Student: The target is a bacterial (p)ppGpp synthase/HD superfamily hydrolase: MIVETAKAIARKYHQGQADKARVDYFSGHLTAVASQFHDNELAKAIAYLHDIIEDCDIAPKQLESELMAGGITEQKASTISRVVQLLTKPDVDYFAYLETVKADPLAKVVKLADLTHNMDRSRLNSVSEKDEMRLAKYAKAYAFLTDRHNNPQPTP

The starting minibinder is: MVEILYKKTFPAESSGKEILFAQFRFKGKRYMVVIILDDPDYEAYFINASDLSKEERREILKEILQ

This is the structural model for those sequences.
Amino acid sequence: MIVETAKAIARKYHQGQADKARVDYFSGHLTAVASQFHDNELAKAIAYLHDIIEDCDIAPKQLESELMAGGITEQKASTISRVVQLLTKPDVDYFAYLETVKADPLAKVVKLADLTHNMDRSRLNSVSEKDEMRLAKYAKAYAFLTDRHNNPQPTP
Amino acid sequence: MVEILYKKTFPAESSGKEILFAQFRFKGKRYMVVIILDDPDYEAYFINASDLSKEERREILKEILQ
């Protein structure tokens, strides 16, 4: 129920969107990230929705309303919308953003699934220098999020 | 037997450590690992690899790190 509602919303808002490899964004990236979750329905729903505020010009309150219209309780709809908002990159430096994500268990596991898909080189047609730069960023982010020491980034 | 599908070391930033990323196949399944290099030490973060034992991870790292 929760996952089916989130999936339908994501399909609607991302309709016609493609990634850099011209693969349909919903059936490609979003489905690949969501498929990493089996028993955690909230995380799976968030995975389908994790780019919707970034990419689709939908406000967090509107997302909340659409989730509730699909039968999701107000509490769960609020949780989903809040975590999707956390996963929406703010206008701050990247590692400050990652500190916020690391502190939220749902945001963290969804971001790790997102990074896992982004690092999977088998889905790229070719590997450019820009692709390798992005890979370095993803790998560093993955290591930071999985580090059990809550230490800040080393300073120069 | 470890089949390395992709392996790249990214150079250190001014204050950072080198990072090795590898994709590999082991016993018919594809895996990824992120390794923070801090010579002579390292810290490896295997991705979605709860099915790999300590001994298997050691064997894999031996192949990836040469």

Tutor: Every structure and outcome here is computed; none is measured.

Student: Does the binder hold on more tightly with methionine in place of Phe10 and tyrosine in place of both Ile19 and Phe21?

Tutor: Seemingly not; its predicted grip loosens greatly. Met10 loses the phenylalanine's packing against the target's Glu132 and Leu135. The tyrosines add contacts, but the pose shifts and the binder's Gln23 loses its hydrogen bond to target Asp120. No single change can be blamed.

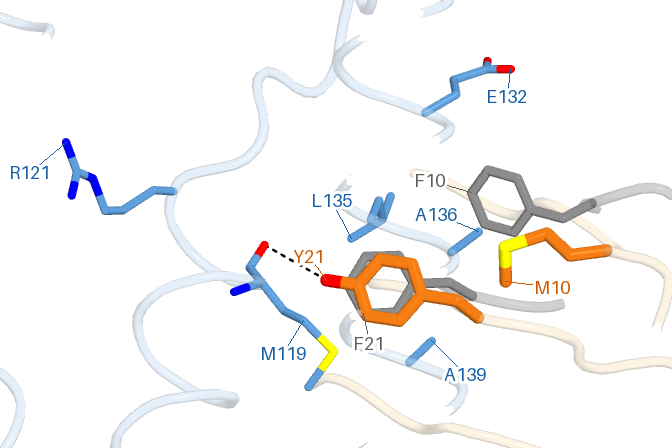
Tyrosine at 21 and methionine at 10 near target Met119, Leu135 and Ala136, with old side chains gray, new ones orange and target residues blue. In every panel, a dashed line is a polar contact in that particular model; the description keeps to bonds found in a majority of the models.

Student: Describe binding with methionine in place of both Lys8 and Arg30, and lysine in place of Ile36.

Tutor: It is predicted to be weaker than the starting design's. The methionines give up salt bridges to the target's Glu132 and Asp120. Lys36 forms one with target Asp147, apparently too little compensation.

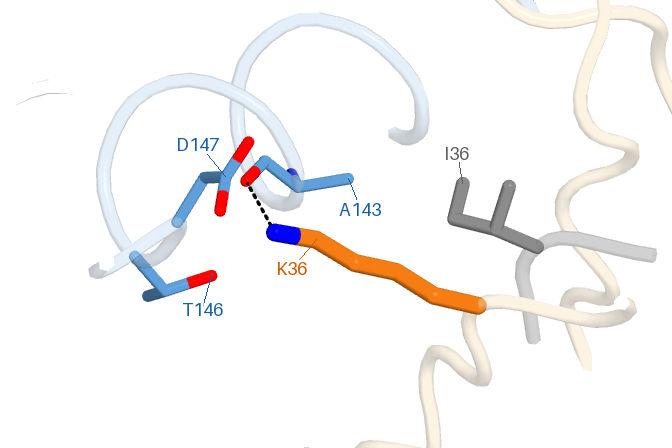
Lysine at 36 near target Ala143, Thr146 and Asp147.

Student: True or false: aspartate in place of Asn48 weakens binding.

Tutor: False; predicted binding barely shifts. This loop asparagine only grazes the target's Gln36 and Thr116, and aspartate makes no lasting contact, so little seems at stake.

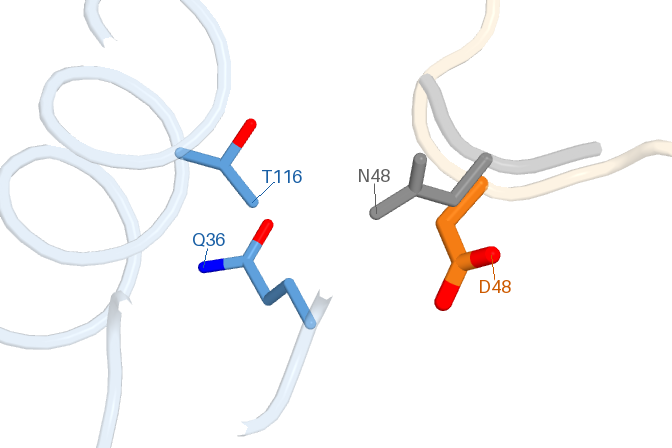
Aspartate at 48 with target Gln36 and Thr116.

Student: Explain what histidine in place of Tyr45 does.

Tutor: It enhances predicted binding, and this variant becomes the running best. The smaller ring, on the fourth strand, stays against the target's Thr146 and trades Ala143 for Tyr142. The pose shifts, bringing the binder's Phe10 onto target Ala139 and its Ile19 onto Ala143, so the gain may come from a better overall fit.

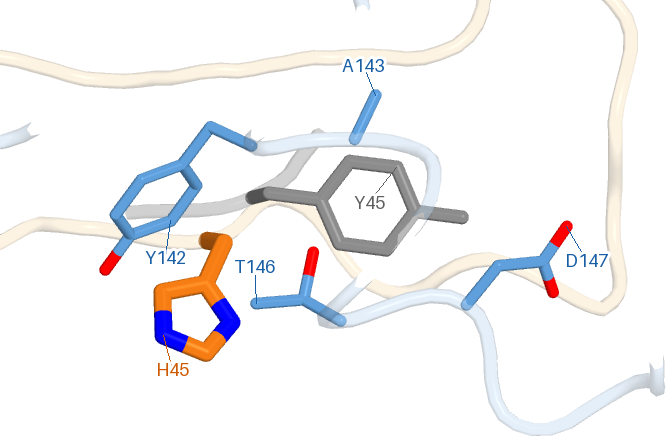
Histidine at 45 near target Tyr142, Ala143 and Thr146.

Student: Does the grip tighten with asparagine in place of Tyr6, tyrosine in place of Phe21 and proline in place of Gln23?

Tutor: Seemingly not; the modelled grip is far looser. Asn6 loses the tyrosine's hydrogen bond to target Glu132 and its packing on Leu135. Pro23 loses a hydrogen bond to the backbone of target Met119, and Tyr21 leaves Ala139. Proline may also distort the second strand.

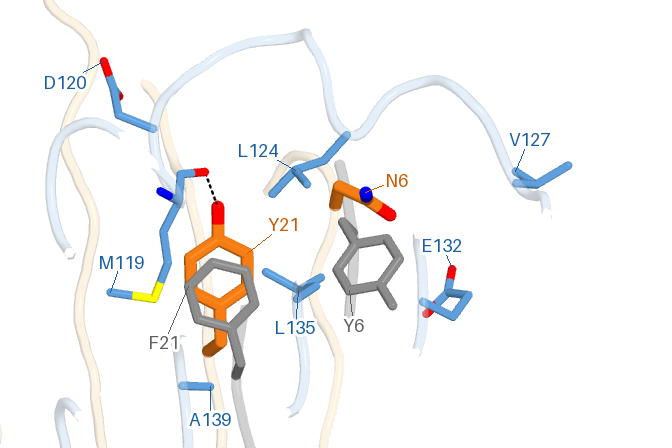
Tyrosine at 21 and asparagine at 6 near target Met119, Glu132 and Leu135.

Student: How does proline in place of Met32 compare with the running best?

Tutor: It is predicted to bind more weakly. Methionine reaches from the third strand to the target's Thr116, Met119 and Asp120. Proline loses Thr116, and the salt bridge from binder Arg30 to Asp120 goes too. Short and lacking a backbone NH, proline probably suits this strand poorly.

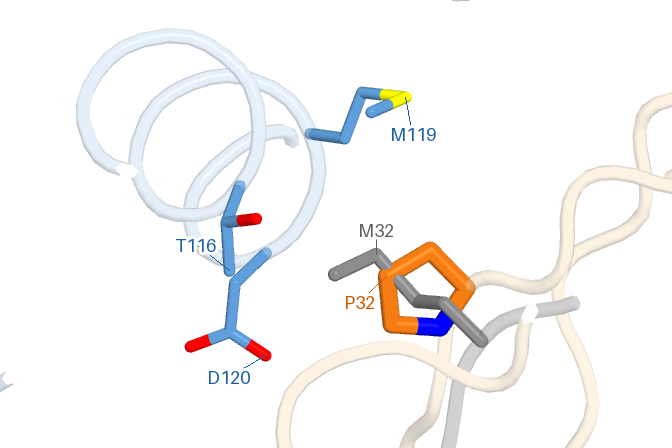
Proline at 32 near target Thr116, Met119 and Asp120.

Student: True or false: isoleucine in place of Phe21, glutamate in place of Asp41 and phenylalanine in place of Tyr42 together weaken binding.

Tutor: True, as predicted here. Ile21 no longer reaches the target's Met119, Glu41 lacks the aspartate's salt bridge to Arg148, and Phe42 has no hydroxyl to bond with Thr146. The pose also moves, and the effects cannot be separated.

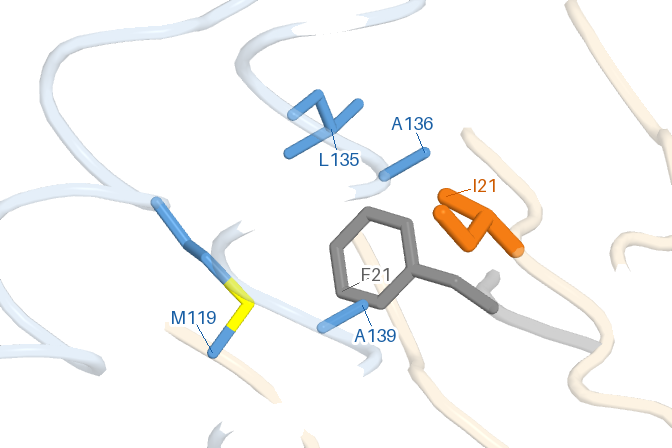
Isoleucine at 21 near target Met119, Leu135 and Ala139.

Student: What does glutamate in place of Asp41 do alone?

Tutor: It leaves predicted binding about the same. A hydrogen bond to target His149 replaces the salt bridge to Arg148, perhaps an even trade. That points toward the other changes in the previous variant.

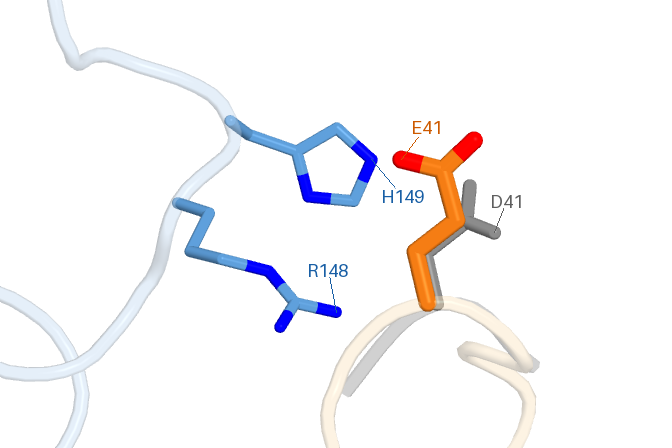
Glutamate at 41 near target Arg148 and His149.

Student: Does aspartate in place of Ile19 give a tighter hold?

Tutor: Seemingly not; the predicted hold loosens sharply. Isoleucine, on the second strand, rests against the target's Lys140 and Ala143. Aspartate forms a salt bridge with Lys140, but that packing disappears and the pose shifts. This spot appears to need a nonpolar side chain more than a complementary charge.

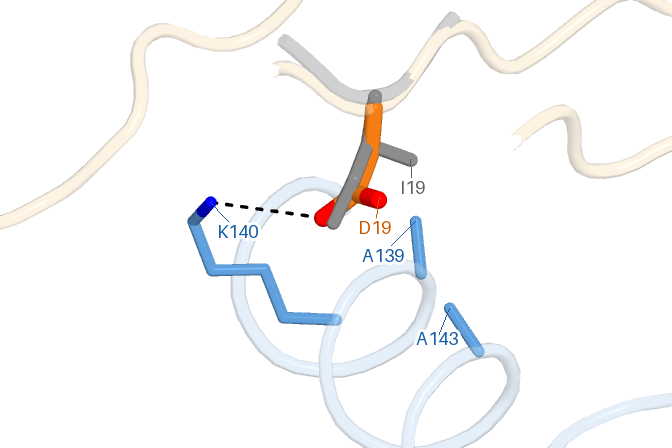
Aspartate at 19 near target Ala139, Lys140 and Ala143.

Student: Describe binding with only tyrosine in place of Phe21.

Tutor: It is predicted to roughly match the running best. The ring still covers the target's Met119, Leu135 and Ala139, while the hydroxyl bonds to the Met119 backbone without evident benefit. The earlier losses involving this tyrosine therefore probably depend on the accompanying changes.

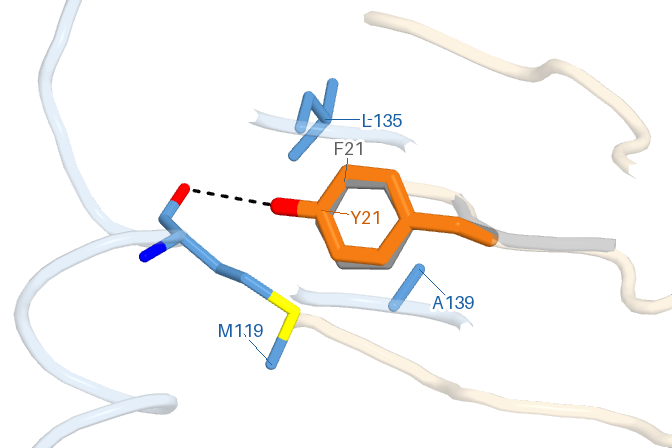
Tyrosine at 21 near target Met119, Leu135 and Ala139.

Student: True or false: tyrosine in place of Ser14 makes a weaker binder.

Tutor: False; it is predicted to be stronger, and joins His45 in the running best. The loop serine hardly reaches the target. Tyrosine lies against the target's Phe95 and Phe144 and hydrogen-bonds to the Phe144 backbone, plausibly adding an aromatic anchor.

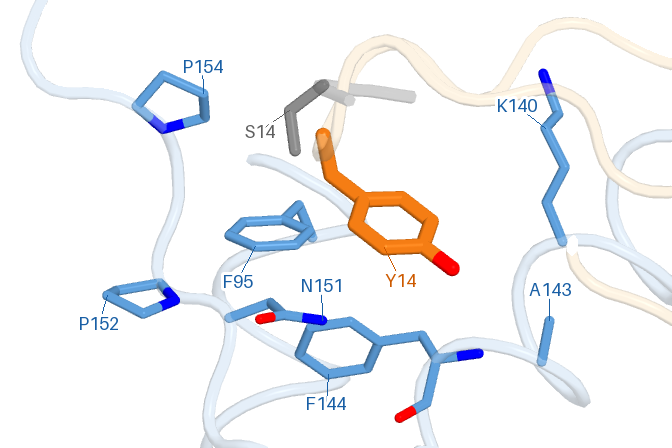
Tyrosine at 14 near target Phe95 and Phe144.

Student: Explain the effect of lysine in place of Tyr6.

Tutor: It severely impairs predicted binding. Tyrosine, on the first strand, packs against the target's Arg123 and Leu135 and hydrogen-bonds to Glu132. With lysine, no reliable pose emerges, so its contacts are unknown. Losing the ring and putting positive charge near Arg123 could both matter.

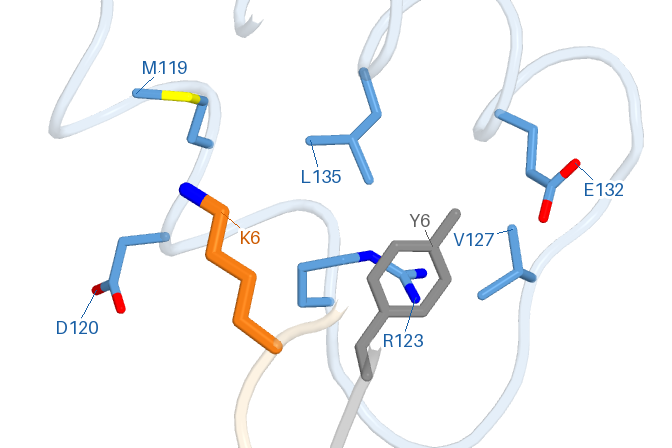
Lysine at 6, laid onto the earlier design's pose, near target Arg123, Glu132 and Leu135.

Student: Is the hold tighter with valine in place of both Tyr6 and Tyr14, and tyrosine in place of Val34?

Tutor: Seemingly not; it is modelled as much looser. Val6 has no lasting contact, and Val14 keeps only its packing on target Phe144. Tyr34 adds a hydrogen bond to target Thr146, but that seemingly cannot offset removing two aromatic anchors.

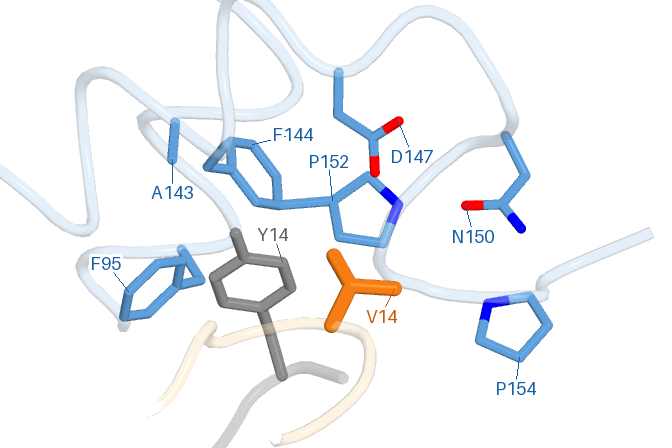
Valine at 14 near target Phe95 and Phe144.

Student: How does isoleucine in place of Tyr14 compare with the running best?

Tutor: Its predicted binding is weaker. Isoleucine touches the target's Pro154, giving up both phenylalanines and the hydrogen bond. Being hydrophobic does not appear to be enough here.

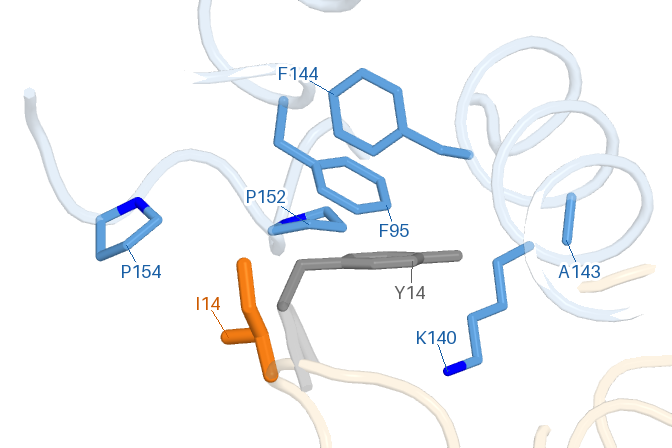
Isoleucine at 14 with target Phe95, Phe144 and Pro154.

Student: True or false: glutamate in place of Asp41 weakens the present running best.

Tutor: False; predicted binding hardly moves. Aspartate now only rests against target His149, and glutamate makes no persistent contact. Either acid seems acceptable.

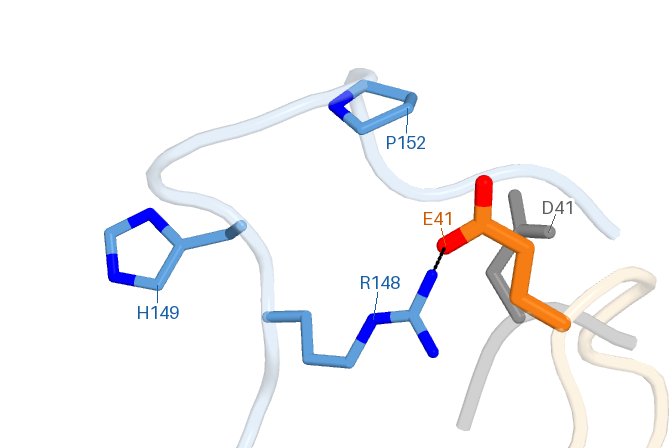
Glutamate at 41 with target Arg148 and His149.

Student: Explain what happens with glycine in place of Glu13, valine in place of Ile19 and aspartate in place of Pro40.

Tutor: Predicted binding is enhanced, and all three are kept. Gly13 gives up a salt bridge to target Lys140, Val19 leaves that lysine but stays on Ala139 and Ala143, and position 40 remains without steady contact. The binder's Tyr14 gains packing on target Ala143 and Asp147, plus a hydrogen bond to Asp147. The loop may settle better, though no one change can be credited.

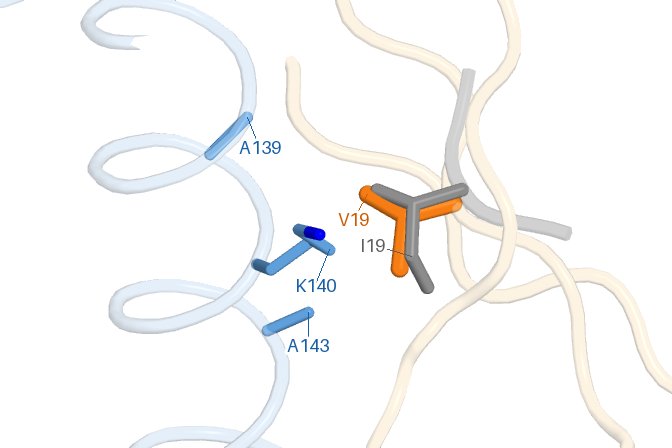
Valine at 19 near target Ala139, Lys140 and Ala143.

Student: Which design is best overall?

Tutor: That last variant, with Gly13, Tyr14, Val19, Asp40 and His45. It has a confident modelled interface and is predicted to bind far better than the start: MVEILYKKTFPAGYSGKEVLFAQFRFKGKRYMVVIILDDDDYEAHFINASDLSKEERREILKEILQ

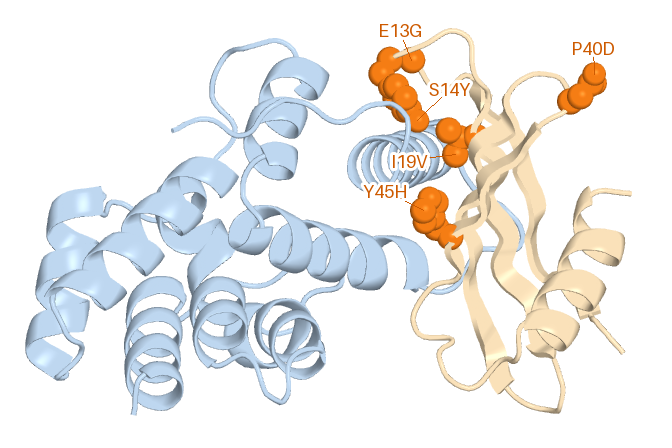
The final complex, target pale blue and binder pale orange, with side chains that differ from the start as orange spheres.

Student: What does this target want from a binder?

Tutor: The predictions favor a largely nonpolar sheet laid against its helices, with aromatic anchors. They favor the binder's Tyr6 against target Arg123 and Leu135, and its Tyr14 against Phe95 and Phe144. Between these, position 21 suits phenylalanine or tyrosine over the target's Met119, Leu135 and Ala139, and position 19 suits isoleucine or valine over Ala139 and Ala143. The binder's Met32 supplies reach to target Thr116, and histidine outdoes tyrosine at 45, beside target Thr146. The binder's Phe10 and the salt bridge from its Lys8 to target Glu132 look worth keeping, though neither is tested alone, while positions 41 and 48 tolerate similar substitutes.

The predictions disfavor losing either tyrosine anchor, putting proline at 32, or trading the packing at 19 for a salt bridge.